Edits to a nanobody against a DUF669 domain-containing protein

A helix-borne tryptophan marked the binding site on the target, a DUF669 domain-containing protein from a marine sediment metagenome. All structures were modelled, and computation rather than experiment decided whether an edit strengthened, weakened or preserved binding.

Target sequence: MPKISVNLNSVEDVSKPIPAGQYLSRILKAEKATGSESGKEYIHWEVEIIEGEFKPKHLFFNTSLQPKALWNVKKLLEVAKVVINKDGSFNTEDAIGAEFTAVVGQREYEGKVSNEVTDYLGA

Starting nanobody: QVQLQESGGGLVEAGGSLRLSCLGSGLTRRIFAVGWFRQAPGKEREFVASIRLVTGSTNYADSVKGRFTISRDNAKNTVYLQMSSLKPEDTAVYYCAGLDYDANEVWGQGTQVTVSS

In silico complex, binder last:
């Protein structure tokens, strides 16, 4: 039975949650999606931590596009300084590379701890 | 599944105050932010104020800044809207809405606020 001689202890655990805290982040991806059961539109965000001990950890979160949830995505766009067009729309491509501070928590659900993005602050 | 219930509405004279409550069992486990909205007769529903449940960070519509205060008590699963210096144009049905981590919205049924001149 072959032993594979490498050092996995020097490799970051990809599933390990990071501590609750505030992390300067950069937007890597913003994709509009539709909930398979709800039919509701939202944006799925992928961001990376860009400084400190946990760089370059990726974080994922969603923002609903329902009219009564737009105040939440608007906060993200404003603190990240993403252009909002005159008609109130925005282009997801304009968000790529934008920086903001992600407020990250840990949430336990059914015995598993994961990170959640709970708020957005200016860089 | 969280269900939200508003309370605290009623009739009040101009210049008066009311405190609205938004109660939801399990609010902090599933909901990261709560907003208050209002709808006057013949008008579209409009944003009033919001709060982030972890940080306590708030945001207000310009029409209510300095008069309304949103707050939360996470131990009681409750978000409050303290309304002061009320005007007849504040007359509306007030709704709370929670945003969950799966990009869903949870609504209450609303509470009537009537401000008499």
């Amino acid at each position: 039975m072959p032993k594979i001689s490498v050092n996995l202890n020097s490799v970051e655990d990809v599933s390990k949650p990071i501590p609750a805290g505030q992390y300067l982040s950069r937007i890597l991806k913003a994709e509009k999606a539709t909930g398979s059961e709800s039919g509701k539109e939202y944006i799925h965000w992928e961001v990376e931590i860009i400084e400190g001990e946990f760089k370059p950890k990726h974080l994922f979160f969603n923002t609903s596009l329902q009219p009564k949830a737009l105040w939440n995505v608007k906060k993200l766009l404003e603190v990240a300084k993403v252009v909002i067009n005159k008609d109130g729309s925005f282009n997801t491509e304009d968000a790529i590379g934008a920086e903001f501070t992600a407020v990250v928590g840990q949430r336990e659900y059914e015995g598993k701890v994961s990170n959640e993005v709970t708020d957005y602050l200016g860089a | 599944q969280v269900q939200l219930q508003e309370s605290g509405g009623g009739l009040v004279e101009a210049g008066g105050s009311l405190r609205l409550s938004c109660l939801g069992s399990g609010l902090t486990r599933r909901i990261f932010a709560v907003g208050w909205f209002r709808q006057a007769p013949g008008k579209e529903r409009e944003f009033v104020a919001s709060i982030r449940l972890v940080t306590g960070s708030t945001n207000y519509a310009d029409s209510v800044k300095g008069r309304f205060t949103i707050s939360r008590d996470n131990a009681k699963n409750t978000v409050y809207l303290q309304m002061s210096s009320l005007k007849p144009e504040d007359t509306a049905v007030y709704y709370c809405a929670g945003l969950d981590y799966d990009a869903n919205e949870v609504w209450g049924q609303g509470t009537q606020v009537t401000v008499s001149s």

Residues were numbered sequentially along each chain, without an antibody numbering scheme. The tryptophan, target W71, initially lay against binder A33, F37, F47, S50 and L99, while CDR2 and CDR3 also reached neighbouring strands. Each design was compared with the parent sequence, meaning the best one so far.

1. A103G was predicted to be a loser for binding. The CDR3 alanine had rested against target Y42 and S64, whereas glycine only grazed target N62 and S64. Removing the methyl group probably cost a close fit and loosened the loop.

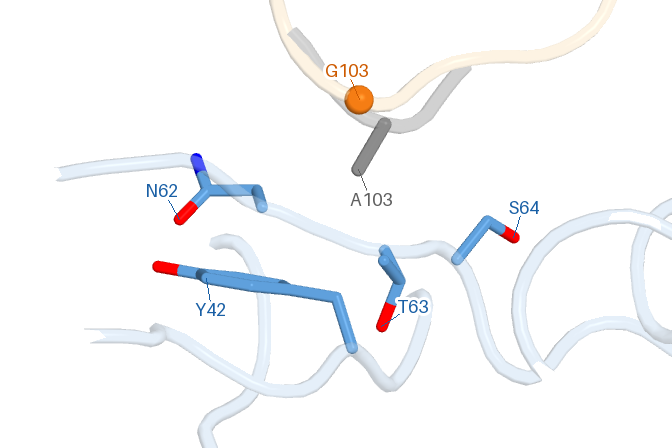
A103G near target Y42, N62 and S64, with the old side chain gray, the new one orange and target residues blue. Throughout, dashed lines are the polar contacts of just the one model drawn; the text follows the consensus of the predictions, so the two can differ.

2. With G35T included, the binder was expected to underperform the parent sequence. Like glycine, threonine at this CDR1 position only brushed target W71, but binder F37 and L99 lost their packing on it. The branched side chain may have crowded the space around the ring.

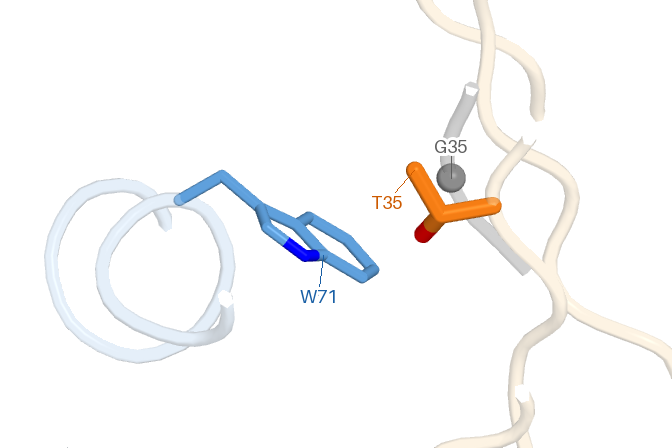
G35T beside target W71.

3. When D102Y was introduced, predicted binding was essentially unchanged. The CDR3 aspartate had no stable partner, and tyrosine added a hydrogen bond to target R107. That bond brought no evident benefit, perhaps because it merely replaced bonds to water, and the edit was not kept.

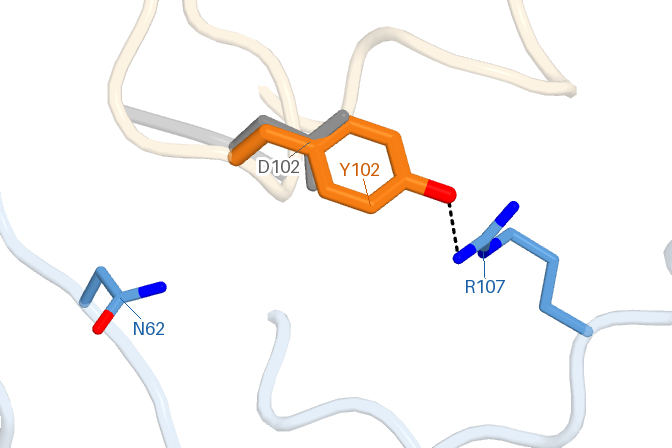
D102Y with target N62 and R107.

4. In the S57Y variant, modelled recognition was poorer than in the parent sequence. The CDR2 serine had hydrogen-bonded to target K75, while tyrosine only skimmed target K75, D119 and L121. Binder T55 also stopped packing on target D119. The ring apparently gave up a polar contact without supplying a substitute.

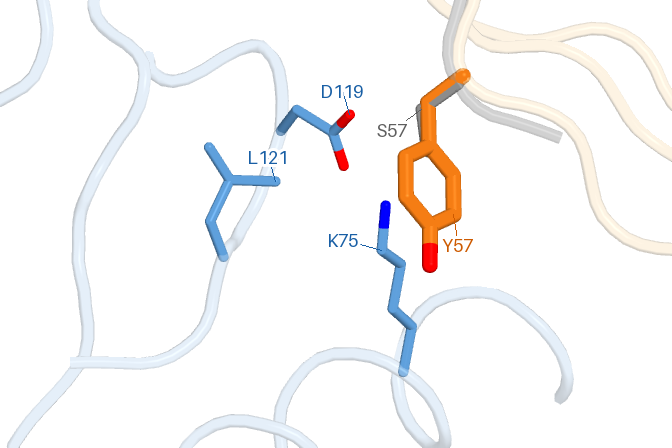
S57Y among target K75, D119 and L121.

5. Against the parent sequence, S57R likely tied on predicted binding. Arginine also gave up the serine's hydrogen bond, but it packed on target D119 and L121 and formed a salt bridge with D119. Its proximity to the positive target K75 and the loss of binder T55's hydrogen bond may have cancelled those gains. Serine was retained.

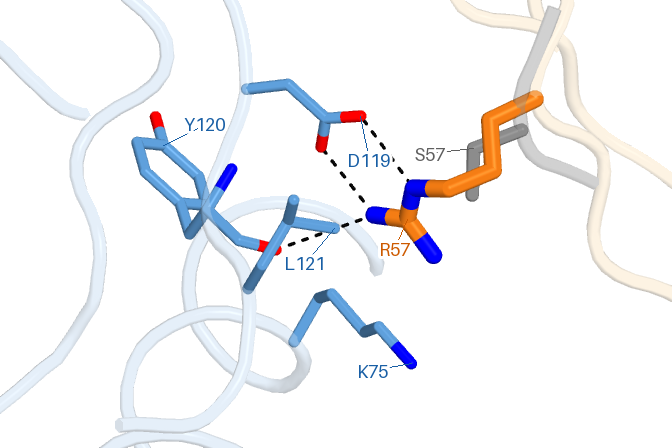
S57R with target K75, D119 and L121.

6. Y101L yielded a binder predicted to grip the target about as firmly as the parent sequence. The CDR3 tyrosine had lain across target R107, E116 and T118, of which leucine kept only E116. The ring's wider coverage thus seemed dispensable, at least with an uncharged replacement. The edit was not adopted.

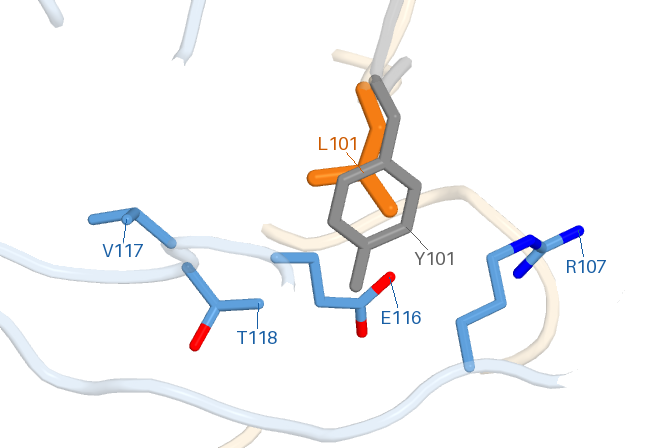
Y101L facing target R107, E116 and T118.

7. R52N was predicted to be a heavy loser for binding. The CDR2 arginine had hydrogen-bonded to target N72, packed on target D119 and Y120, and formed a salt bridge with D119. Asparagine may have been too short to span helix and strand, although the variant could not be placed reliably enough to tell.

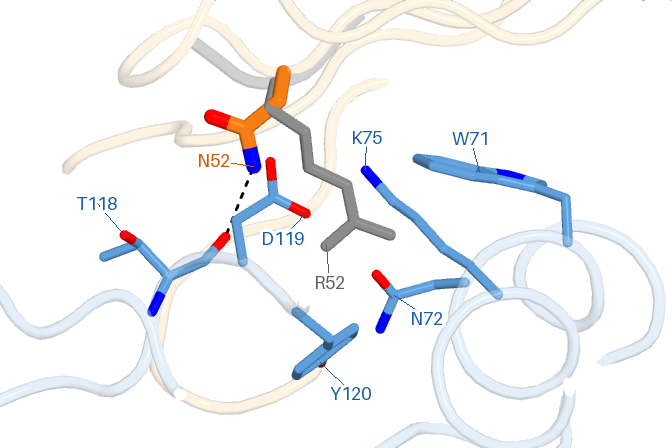
R52N with target W71, N72, K75 and D119.

8. With F32M present, the binder was expected to fall short of the parent sequence. The CDR1 phenylalanine had packed on target N72, whereas methionine lay against target T118. Binder L99 and Y101 also lost contact with target A69 and R107, respectively, suggesting that the rigid ring helped support CDR3.

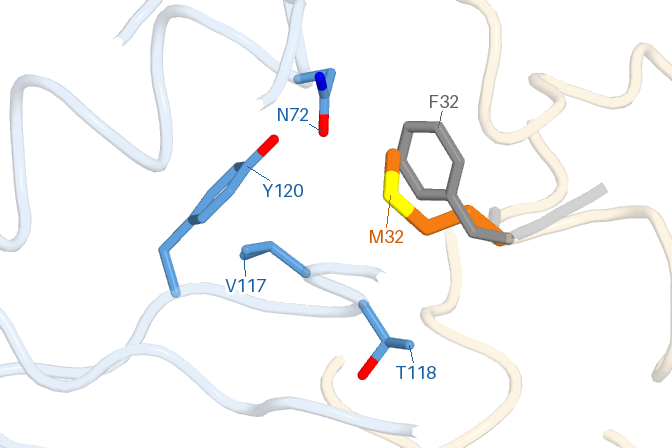
F32M near target N72 and T118.

9. When A103D was introduced, predicted binding was greatly weakened. No dependable arrangement of the complex emerged. Plausibly, the spot against target Y42 and S64 that suited alanine's methyl group could not accommodate a larger, charged carboxylate.

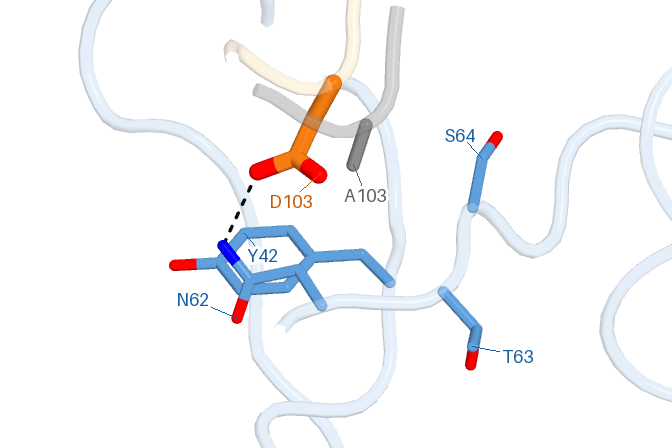
A103D with target Y42, N62 and S64.

10. In the E105Y variant, computed recognition was far poorer than in the parent sequence. The CDR3 glutamate had formed a salt bridge with target K40, hydrogen-bonded to target S64 and packed on target Q66 and A69. Tyrosine instead packed on target K68, A69 and W71, with hydrogen bonds to W71 and the K68 backbone. These evidently could not replace an acidic group anchored at S64.

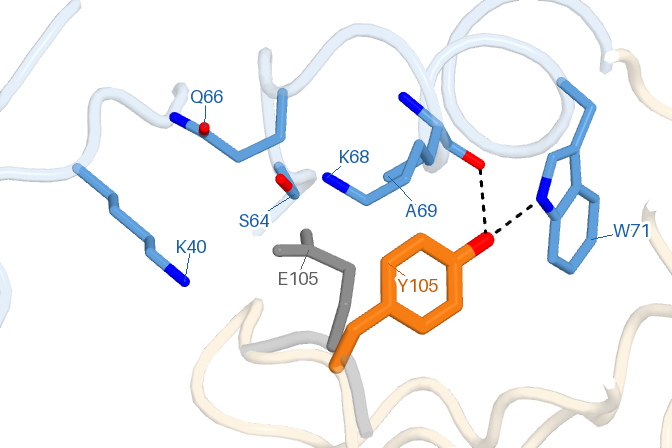
E105Y among target K40, S64, K68, A69 and W71.

11. Against the parent sequence, G35N likely lost on predicted binding. Unlike glycine, asparagine packed on target W71 and hydrogen-bonded to it, but binder F37 lost its contact with that ring. As with threonine, adding a side chain here appeared to disturb more useful packing.

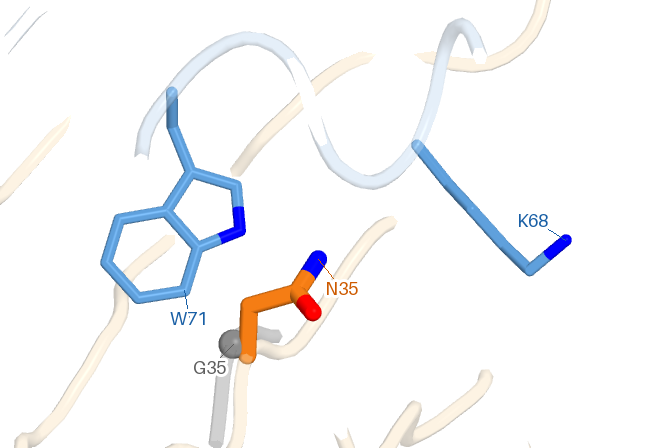
G35N beside target K68 and W71.

12. T55I yielded a binder predicted to grip less firmly than the parent sequence. Isoleucine preserved this CDR2 position's packing on target V103 and D119 but could not hydrogen-bond to D119. Although binder S57 took up such a bond, the threonine hydroxyl seemed the better neighbour for the carboxylate.

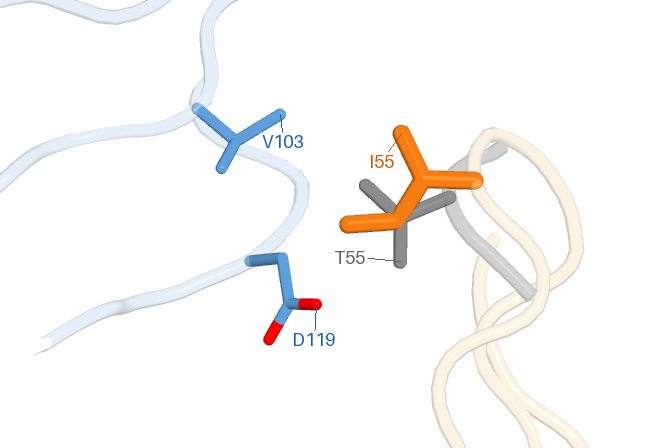
T55I against target V103 and D119.

13. Y101R was predicted to be a loser for binding. Arginine formed a salt bridge with target E116 and still packed on it and on target R107, but lost the tyrosine's contact with target T118. Since leucine had been tolerated with less packing, repulsion from R107 was the likelier cause.

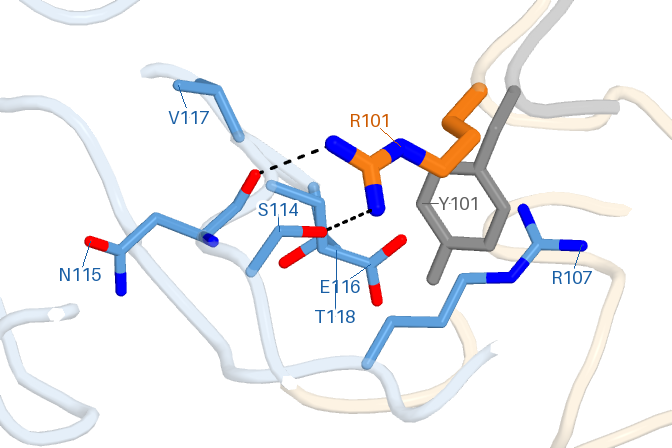
Y101R with target R107, E116 and T118.

14. With Y101K included, the binder was expected to trail the parent sequence by a wide margin. The model was too uncertain to show what replaced the tyrosine's contacts. A positive charge near target R107 again seemed unfavorable, but why lysine fared worse than arginine remained unexplained.

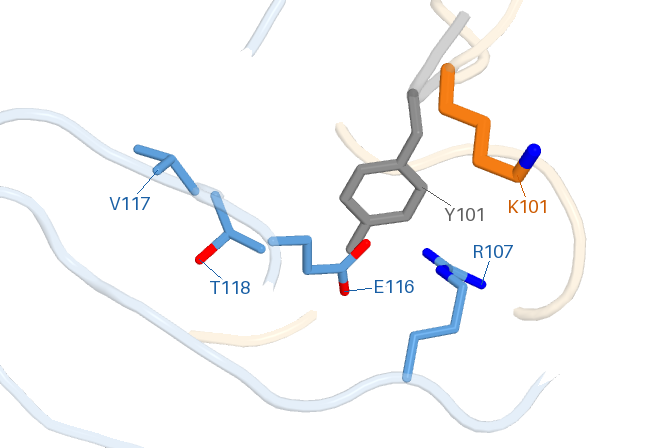
Y101K near target R107, E116 and T118.

15. When E105D was introduced, predicted binding improved, and this design became the parent sequence. Aspartate kept the hydrogen bond to target S64 and packed on target K68, giving up the salt bridge to target K40 and contacts with target Q66 and A69. Elsewhere, binder R52 gained packing on target W71, and binder R45 no longer lay close to the like-charged K68. The shorter acid may have let the nanobody settle more favorably.

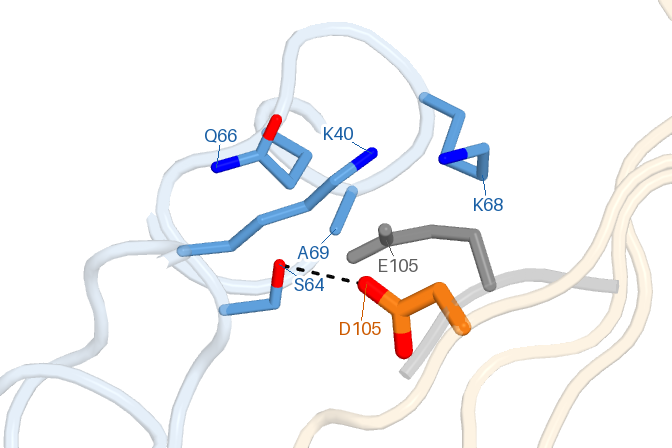
E105D with target K40, S64 and K68.

16. In the A103G variant, now carrying D105, modelled recognition was far poorer than in the parent sequence. Alanine's packing on target Y42 and S64 again gave way to glancing contacts. Binder D105 gained a salt bridge to target K40, but it and binder A97 stopped packing on target K68, which binder R45 approached again. The methyl group probably helped hold CDR3 in register.

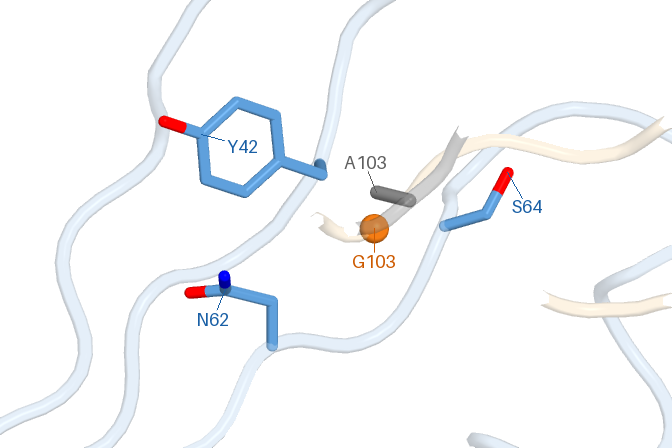
A103G with target Y42, N62 and S64.

17. Against the parent sequence, R52Y likely won on predicted binding, and it was carried forward with E105D. Tyrosine gave up the arginine's salt bridge to target D119 and its hydrogen bond to the target T118 backbone. It kept the hydrogen bond to target N72 and packed on target W71, N72, K75 and D119, while binder T55 regained packing on target V103 and D119. The neutral ring probably filled the site without repelling K75.

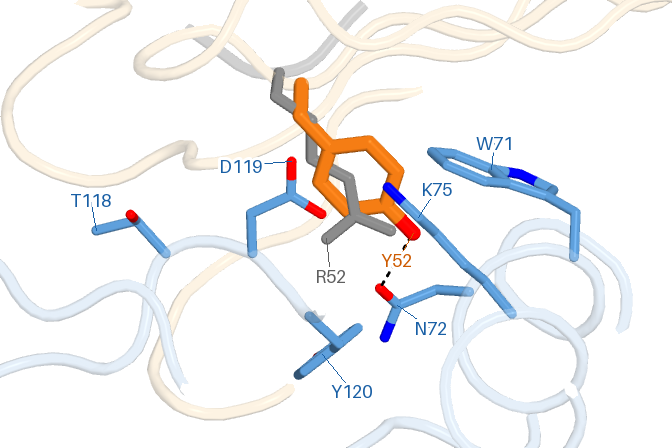
R52Y among target W71, N72, K75 and D119.

18. Y52V yielded a binder predicted to grip far less firmly than the parent sequence. Valine packed only on target D119, losing the tyrosine's helix contacts and its hydrogen bond to target N72. Binder F37 also lost contact with target W71. Together with asparagine, this suggested that the position needed a long side chain.

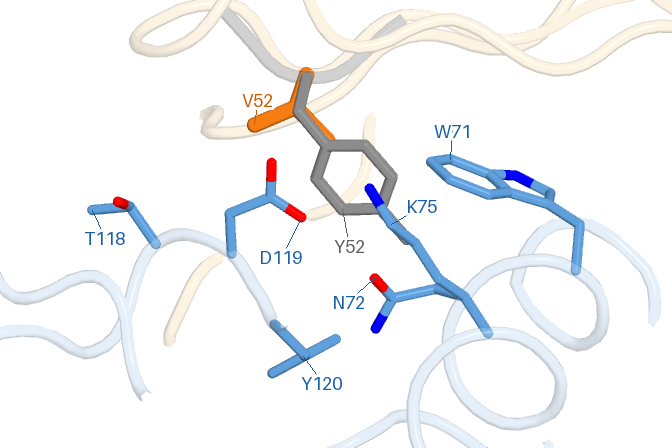
Y52V with target W71, N72, K75 and D119.

The best design overall was R52Y+E105D, predicted to bind far better than the starting nanobody and modelled with a confident interface.

Final sequence: QVQLQESGGGLVEAGGSLRLSCLGSGLTRRIFAVGWFRQAPGKEREFVASIYLVTGSTNYADSVKGRFTISRDNAKNTVYLQMSSLKPEDTAVYYCAGLDYDANDVWGQGTQVTVSS

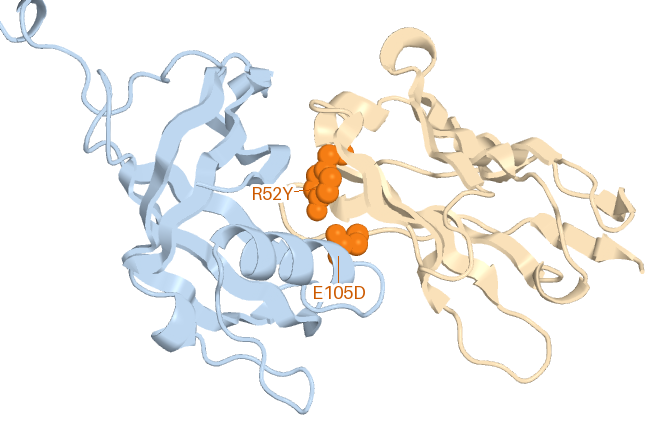
The final complex, with the target pale blue, the binder pale orange and side chains that differ from the start as orange spheres.

The predictions favored enclosing target W71 with binder A33, F37, F47, S50 and L99, while leaving glycine at binder position 35. Binder position 52 needed reach and a hydrogen bond to target N72, and tyrosine served best. Phenylalanine was preferred at binder position 32 and threonine at 55, where its hydroxyl met target D119. In CDR3, the models favored alanine at 103 against target Y42 and S64, a short acid at 105 bonded to target S64, and an uncharged tyrosine or leucine at 101.

The predictions argued against short side chains at binder position 52, tyrosine at 57 or 105, glycine or aspartate at 103, and positive charge at 101 beside target R107. Added hydrogen bonds and salt bridges did not by themselves improve predicted binding, especially when they came at the expense of existing contacts.